Scientist: A histidine sits on a helix of this target, beside a patch of phenylalanines. The protein is a SnoaL-like domain-containing protein from Actinomycetes, and the design is a 90-residue minibinder.

Target sequence: MTEIAERLDAYVRFWNTGTEHEQRACAEAAFTDGVEYRAQIGVLGGTQALIDFRNQFAAHMGPVALRLREQPQIHHGRARLRWEILTGDGAETSFATGTDVLHLEEDGRISSVTVFLDRAPEGFDPAAHD

Starting binder: MFERLLRLLRRLSKPERRALYFRIFLLLFIAKYELKDRVRRRFAARSAGGSGRSSARDARPVAAAERAIDALYDEIDRLLLEFFRRIARQ

Here is the predicted structure of the unmutated complex.
Amino acid sequence: MTEIAERLDAYVRFWNTGTEHEQRACAEAAFTDGVEYRAQIGVLGGTQALIDFRNQFAAHMGPVALRLREQPQIHHGRARLRWEILTGDGAETSFATGTDVLHLEEDGRISSVTVFLDRAPEGFDPAAHD
Amino acid sequence: MFERLLRLLRRLSKPERRALYFRIFLLLFIAKYELKDRVRRRFAARSAGGSGRSSARDARPVAAAERAIDALYDEIDRLLLEFFRRIARQ
């Protein structure tokens, strides 16, 4: 596996680790310092904002895990990740599925993540407030 | 207002209450993030004065403001969690 594959692995592990020390290590391996995380509800910038979001999500919604639904597709400095977020006790209950489009720098680090929901959480419609 | 909100929320299914809770969490998180970002930009703009000087000289006021914002939102988050836990028990 290439350096890009290692960066994407760190991205997945970032979601799946609960310790701040490991989260920082994964974020440093996966992201540029100025990474932007762009979702329909808002845009977060920087690795600390992502760490905060991940941890506050888990505090409010229960333990979180991210699982890829297929192998990443990678070409021309972009990656497409199709994922599932699991929550609840043991992180076993499906919460949502989605697709991330990643912008990769020459060293493979992720400079932006653009998030699209494929299956929103039950009862949730992020477009309802547009 | 509190009583009317409780009656409304009791009519929702468990998944619907969870989705509403998640929506409120997202709105609060984004609001907190944007407020902290606005504070950082305001101090950067005043410090920049056309020079691009280091932000280290302004770090203490920004850090203090960010801690106050965090403390406020931590309290709001705690009240929100307790409110939804109370609904789930009924």

How do they meet?

Colleague: All the structures and binding outcomes here are computational estimates, and none has been measured. That histidine is the target's His60. The binder's second helix lays Phe22, Phe25, Leu26 and Phe29 across a largely hydrophobic surface that includes the target's Phe53, Phe57, Met61 and Phe124, while its third helix reaches His60. Each variant is compared with the reference, the best design so far.

Scientist: Mutations are always in the binder, so take Tyr21→Gln with Ile30→Leu. Tyr21 hydrogen-bonds to the target's His60 and lies against it and Met61. Ile30 only grazes the target's Ile41, Gly42 and Leu44.

Colleague: Predicted binding is improved, and this becomes the reference. Gln21 hydrogen-bonds to His60, including its backbone, and Leu30 settles against Gly42. The binder's Leu80 and Leu81 also reach His60. A closer fit at either site could be responsible.

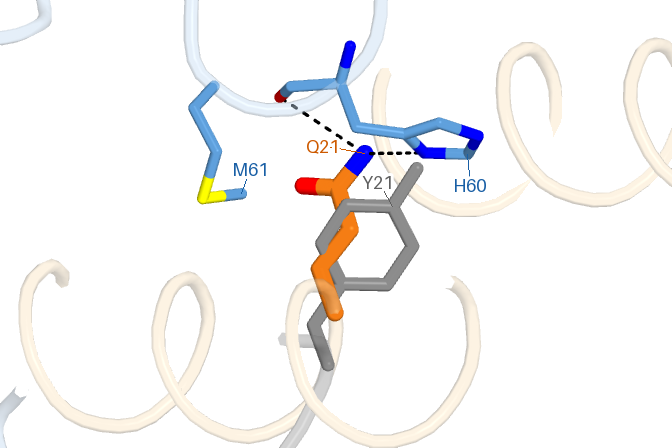
Tyr21→Gln beside the target's His60 and Met61, with the old side chain gray, the new one orange and target residues blue. In every panel, a dashed line is a polar contact in that particular model; the discussion ignores those that don't recur across predictions.

Scientist: What about Gln21→Ala with Leu81→Met? Both existing residues touch the target's His60, Gln21 through hydrogen bonds.

Colleague: The pair is predicted to be very harmful. Ala21 hardly reaches His60, although Met81 contacts it and neighboring Ala59. Alanine has no polar side chain, so the lost hydrogen bonds are a plausible cause, but Met81 may contribute.

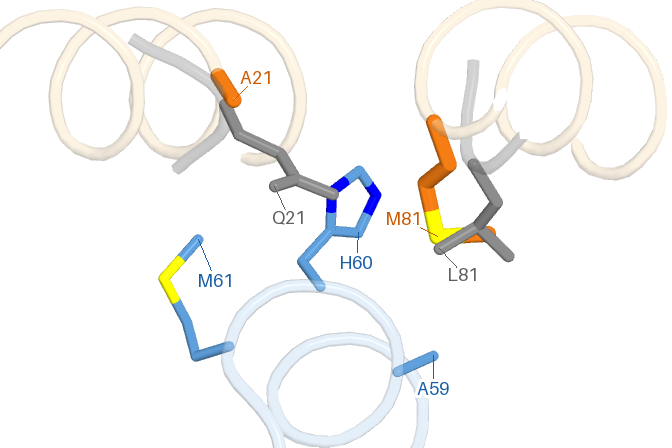
Leu81→Met and Gln21→Ala near the target's Ala59, His60 and Met61.

Scientist: Consider Phe29→Ser and Leu81→Glu. Phe29 covers the target's Leu44, Asp52, Phe53 and Gln56, and Leu81 rests against His60.

Colleague: Predicted binding is greatly reduced. Ser29 touches Phe53 and hydrogen-bonds to Gln56 but gives up Leu44 and Asp52. Glu81 leaves His60 and just brushes Ala59. Both mutations replace a greasy side chain with a polar one, probably sacrificing buried surface.

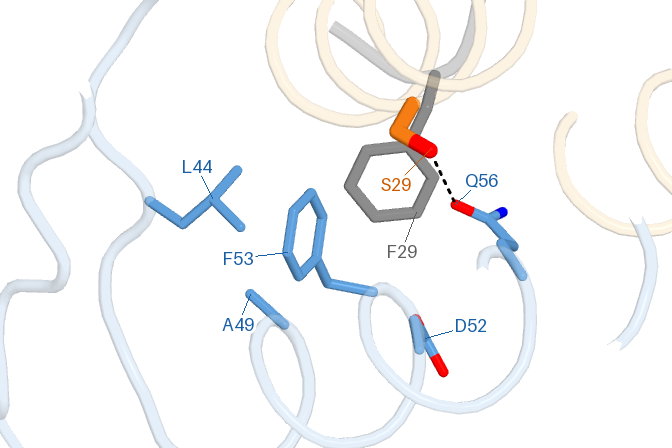
Phe29→Ser among the target's Leu44, Ala49, Asp52, Phe53 and Gln56.

Scientist: And Glu16→Lys with Leu27→Ile? Neither residue holds a lasting contact with the target.

Colleague: Predicted binding is essentially unchanged, so the reference stays. Neither replacement engages the target, which may be why even a charge reversal is tolerated.

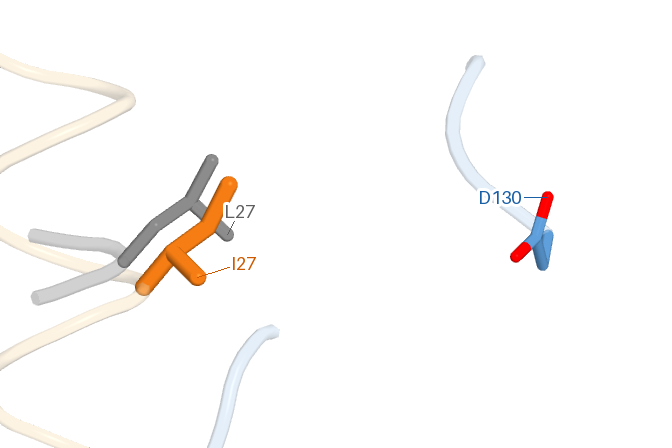
Leu27→Ile with the target's Asp130.

Scientist: How do Phe25→Met and Tyr33→Arg fare? Phe25 touches the target's Phe53, Gln56, Phe57 and His60. Tyr33 lies against its Leu44 and Ala49 and hydrogen-bonds to the Gly45 backbone.

Colleague: They are predicted to be harmless, without an advantage worth keeping. Met25 retains all but Phe53, while Arg33 holds only Leu44. Long, flexible side chains may cover enough of the same surface, and a new hydrogen bond from the binder's Asp77 to the target's Gln56 could compensate.

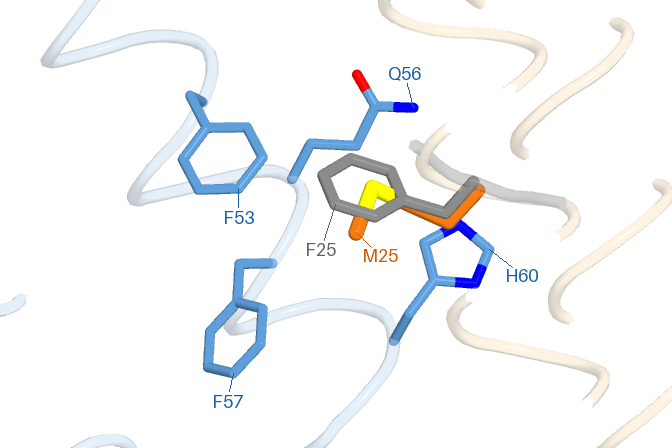
Phe25→Met against the target's Phe53, Gln56, Phe57 and His60.

Scientist: Then there is Lys32→Arg with Phe83→Ala. In the reference, Lys32 only skims the target's Gln56, and Phe83 has no regular partner on the target.

Colleague: This variant is predicted to be helpful and becomes the reference. Arg32 still only skims Gln56, and Ala83 stays off the interface. The binder's Phe22 gains the target's Pro121, while Gln21 loses a hydrogen bond to His60 but keeps the one to its backbone. These contacts don't readily explain the gain.

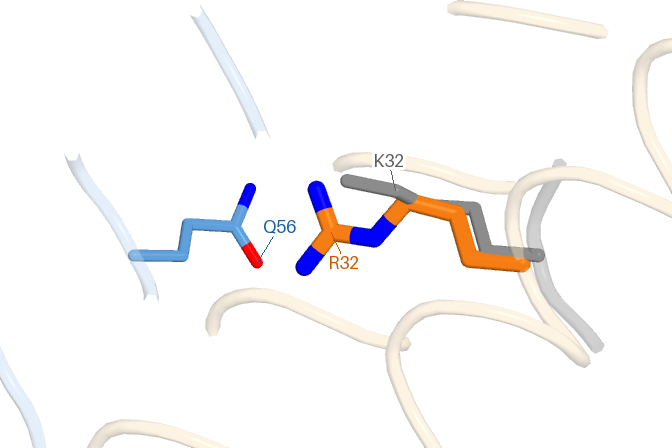
Lys32→Arg near the target's Gln56.

Scientist: What of Ser55→Arg in the binder's loop and Ala65→Ile in its third helix? Both sit off the interface.

Colleague: The change leaves predicted binding about where it was, and is not kept. The larger side chains still find no partner on the target.

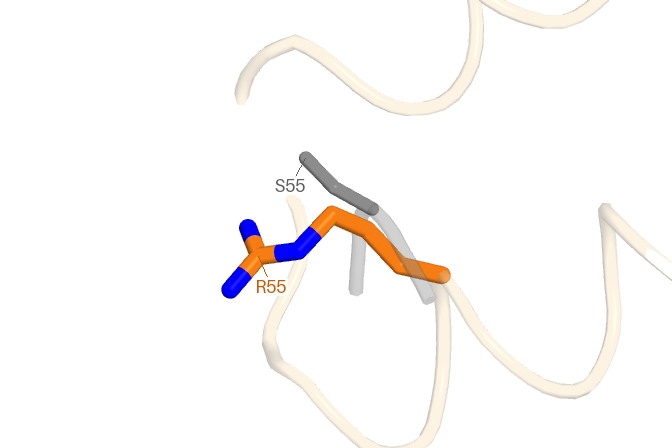
Ser55→Arg, with no target residue close enough to draw.

Scientist: Take Arg23→Glu with Leu81→Ile. Arg23 now makes only glancing contact with the target's Gly123, and Leu81 leans on His60.

Colleague: With these, predicted binding is improved, and both pass into the reference. Glu23 lies against the target's Phe124 and hydrogen-bonds to His129, while Ile81 touches Ala59 as well as His60. A carboxylate is a natural partner for histidine, and branched isoleucine may fit snugly, but the two effects can't be separated.

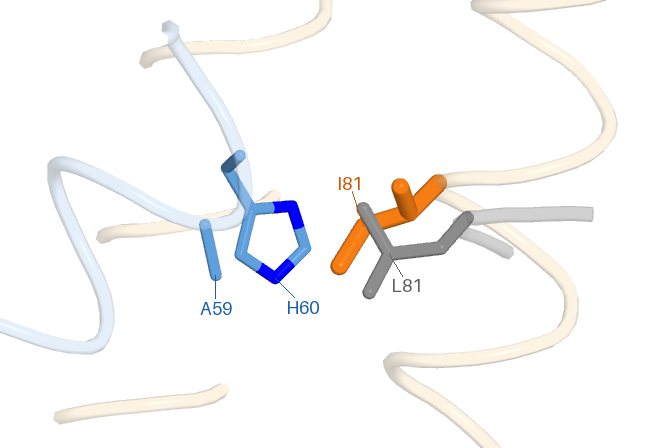
Leu81→Ile beside the target's Ala59 and His60.

Scientist: What happens with Phe2→Met and Arg60→Ala? The binder's Phe2 and Arg60 both lie clear of the target.

Colleague: Predicted binding is effectively unchanged. The replacements also lie clear, and the reference stands.

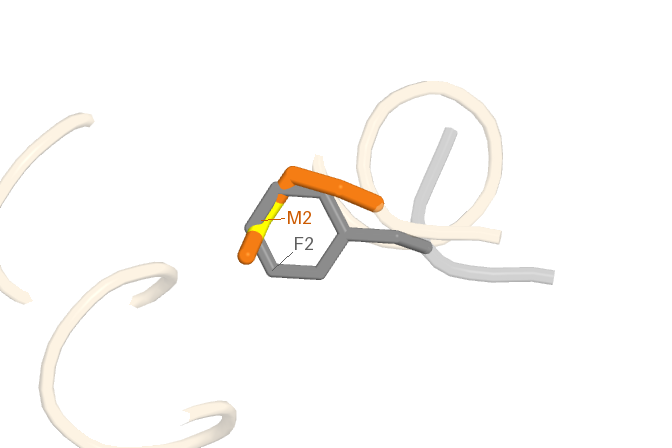
Phe2→Met, with no target residue within drawing range.

Scientist: Suppose Gln21→Arg comes with Ser55→Arg. Gln21 hydrogen-bonds to the target's His60 backbone and touches Met61, whereas Ser55 has no target partner.

Colleague: That combination is predicted to be harmful. Arg21 keeps the backbone bond and touches both His60 and Met61, so lost contacts don't explain it. Arg55 remains off the interface and was tolerated earlier, which points toward Arg21.

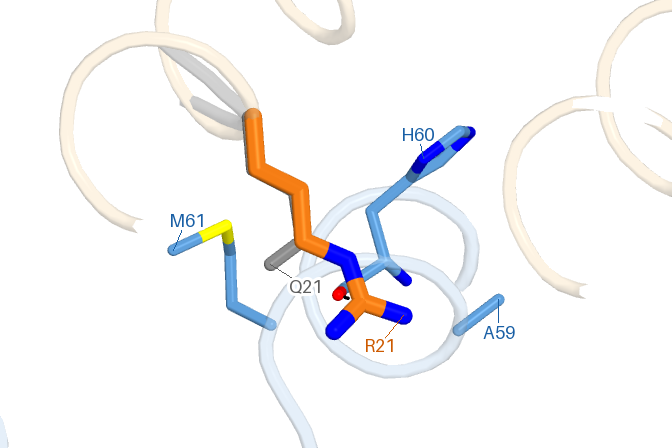
Gln21→Arg near the target's Ala59, His60 and Met61.

Scientist: And Ala63→Glu with Arg89→Ala, both on the third helix and out of contact with the target?

Colleague: They are predicted to be harmless but bring no gain. The binder becomes less positive, at positions that still don't engage the target.

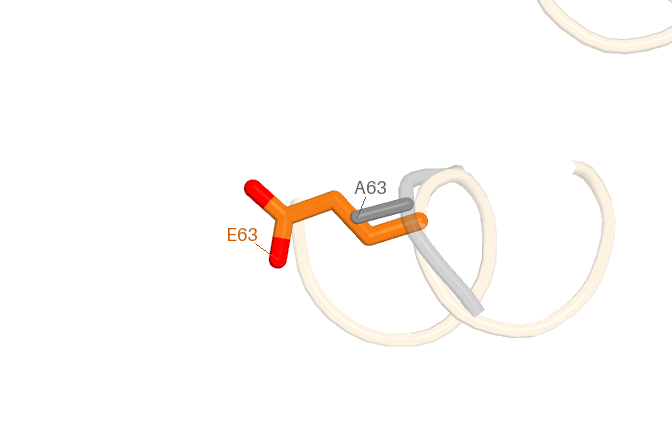
Ala63→Glu, with no target residue near enough to show.

Scientist: How about Gln21→Arg with Glu34→Arg? Gln21 meets the target's His60 backbone and Met61, while Glu34 makes no persistent contact.

Colleague: Predicted binding is reduced. Arg21 again holds the backbone bond and lies along His60 and Met61, and Arg34 gains no partner. Arginine's extra length or positive charge may be awkward beside this histidine.

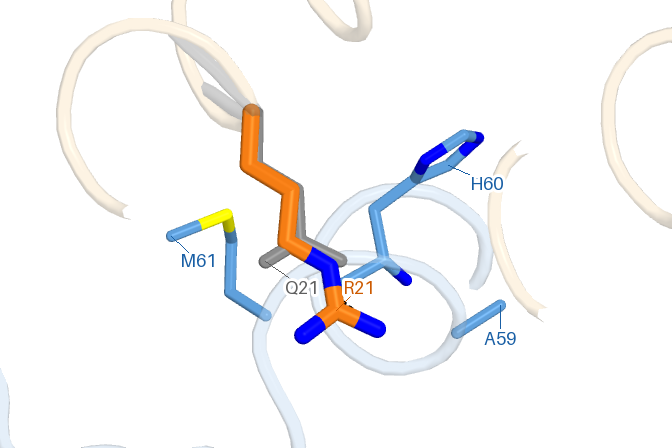
Gln21→Arg alongside the target's Ala59, His60 and Met61.

Scientist: What if that same Gln21, at the target's His60 and Met61, takes Gln21→Arg together with Ser54→Arg? Ser54 is a loop residue off the interface.

Colleague: Here too, predicted binding is reduced. Arg21 makes the same contacts as in the earlier pairings, and Arg54 makes nothing lasting, so the shared mutation is the likelier cause.

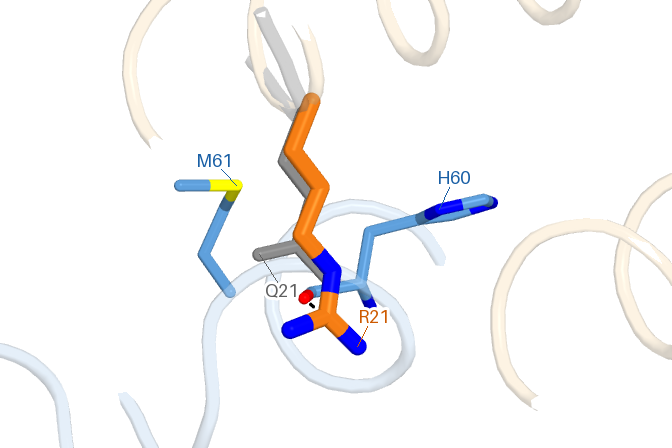
Gln21→Arg beside the target's His60 and Met61.

Scientist: Consider Ile24→Val and Ile87→Val. Neither isoleucine sits consistently against the target.

Colleague: Trimming them is predicted to be harmless, and the reference stays. Each loses just a methyl group and remains outside the interface, even though position 24 lies on the binding helix.

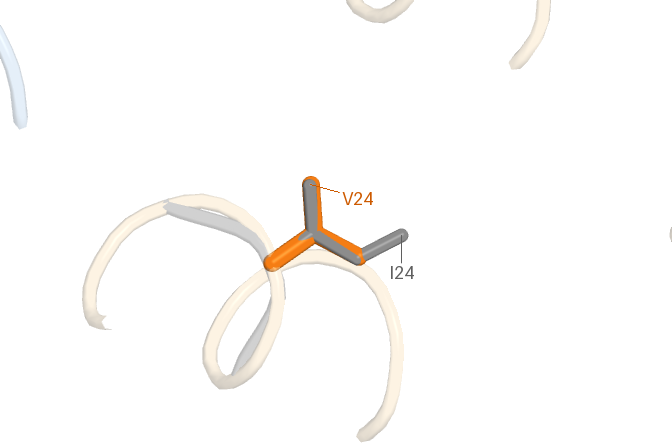
Ile24→Val, with no target residue close enough to appear.

Scientist: What about Phe22→Ile with Phe29→Val? Phe22 nestles among the target's Phe57, Met61, Phe95, Pro121 and Phe124. Phe29 spans its Leu44, Asp52, Phe53 and Gln56.

Colleague: These mutations are predicted to be harmful. Ile22 loses Phe57 and Val29 loses Asp52. The binder's Arg18 also lets go of Met61, and its Leu26 of Phe53, despite a new salt bridge from its Lys36 to Asp52. Smaller branched side chains probably fill this surface less well than rings.

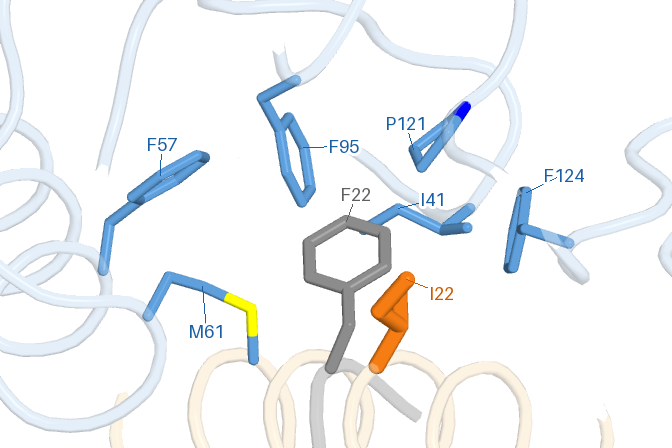
Phe22→Ile among the target's Ile41, Phe57, Met61, Phe95, Pro121 and Phe124.

Scientist: And Gln21→Arg with Leu27→Ala? Gln21 has its hold on the target's His60 backbone and Met61, and Leu27 has no stable contact.

Colleague: Predicted binding is reduced relative to the reference. Arg21 retains the backbone bond and touches both residues, while Ala27 stays uninvolved. The same result with different companions strongly suggests that arginine suits position 21 less well than glutamine, though it is never tested alone.

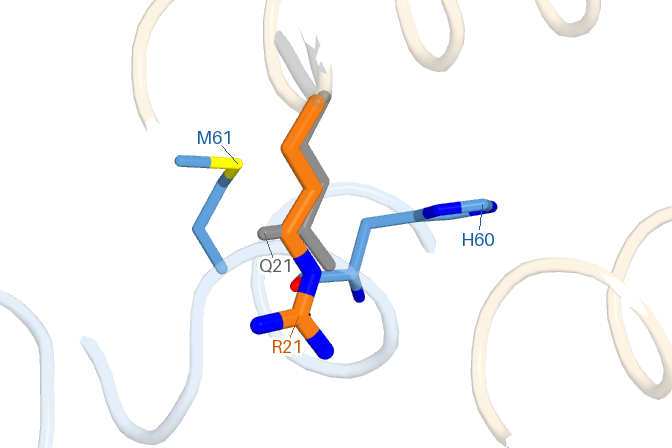
Gln21→Arg next to the target's His60 and Met61.

Scientist: How do Tyr73→Phe and Ala88→Asp compare? Both are third-helix positions without a firm target contact.

Colleague: Predicted binding is more or less unchanged, so neither is adopted. Removing a hydroxyl and adding a charge create no contact at either position.

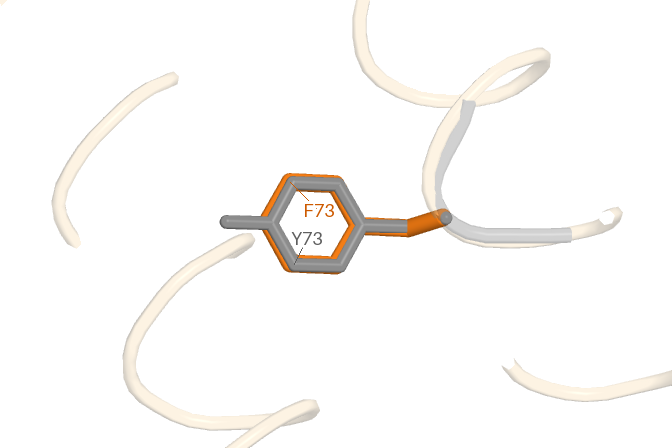
Tyr73→Phe, with no target residue near enough to draw.

Scientist: Take Arg18→Met with Phe25→Val. Arg18 lies against the target's Met61 and hydrogen-bonds to its backbone and to Thr87. Phe25 covers the target's Phe53, Gln56, Phe57 and His60.

Colleague: The variant is predicted to be harmful. Met18 still touches Met61 but forms neither hydrogen bond, and Val25 reaches only His60. Since methionine was tolerated at position 25, valine may simply be too short, though losing Arg18 could matter as much.

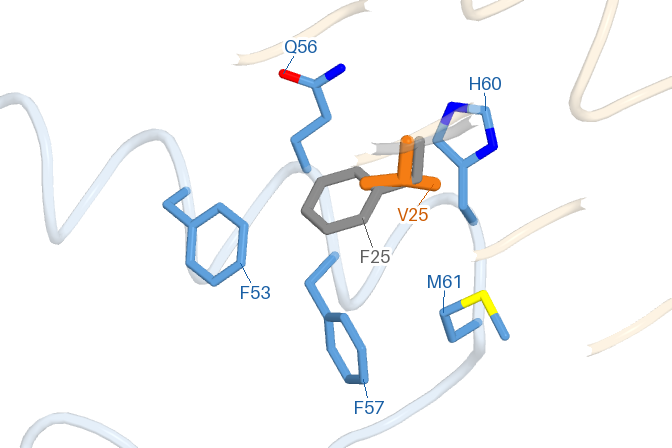
Phe25→Val near the target's Phe53, Gln56, Phe57, His60 and Met61.

Scientist: What about Phe29→Leu with Arg32→Thr? Phe29 rests on the target's Leu44, Asp52, Phe53 and Gln56, and Arg32 brushes Gln56.

Colleague: Predicted binding is sharply reduced. Leu29 keeps Leu44, Asp52 and Phe53, but both new residues lose Gln56. The binder's Tyr33 also drops its bond to the Gly45 backbone, and its Leu26 slips off Phe124. Leucine may be unable to replace the broad, flat ring, although Thr32 could share the blame.

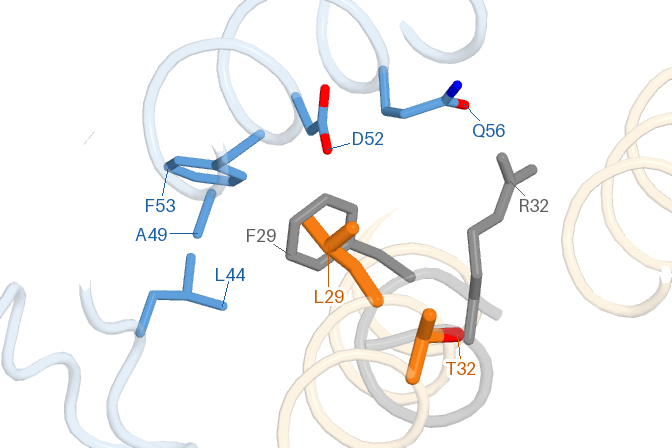
Phe29→Leu and Arg32→Thr near the target's Leu44, Ala49, Asp52, Phe53 and Gln56.

Scientist: Which design comes out best overall?

Colleague: The one carrying Tyr21→Gln, Arg23→Glu, Ile30→Leu, Lys32→Arg, Leu81→Ile and Phe83→Ala. Its predicted binding is greatly improved over the start, and its interface is modelled with confidence.

Final binder: MFERLLRLLRRLSKPERRALQFEIFLLLFLARYELKDRVRRRFAARSAGGSGRSSARDARPVAAAERAIDALYDEIDRLLIEAFRRIARQ

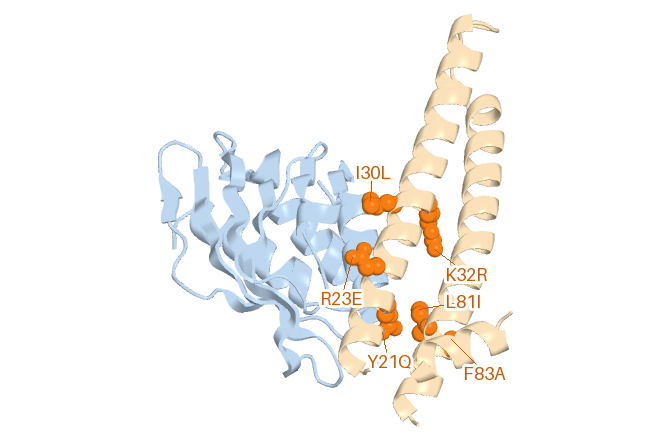
The whole final complex, with the target pale blue, the binder pale orange and side chains that differ from the start as orange spheres.

Scientist: So what does this target want from a binder?

Colleague: The predictions favor large hydrophobic side chains along one helix face. Binder Phe22 sits among the target's Phe57, Met61, Phe95, Pro121 and Phe124, and binder Phe29 covers Leu44, Phe53 and Gln56. Position 25 seems to need reach, from phenylalanine or methionine, with Leu26 and Leu30 extending the patch.

Around that core, they favor well-placed polar groups: Gln21 at the target's His60 backbone, Arg18 at its Met61 backbone and Thr87, and Glu23 at its His129. The binder's Ile81 and Asp77 also meet His60, and Arg32 stays near Gln56. Tyr33 appears more negotiable, as do most positions off the interface.

The predictions argue against alanine or arginine at 21, smaller side chains at 22 and 29, and valine at 25, and they give reason for caution with methionine at 18, threonine at 32, and glutamate or methionine at 81. Because the mutations come in pairs, each preference is an inference.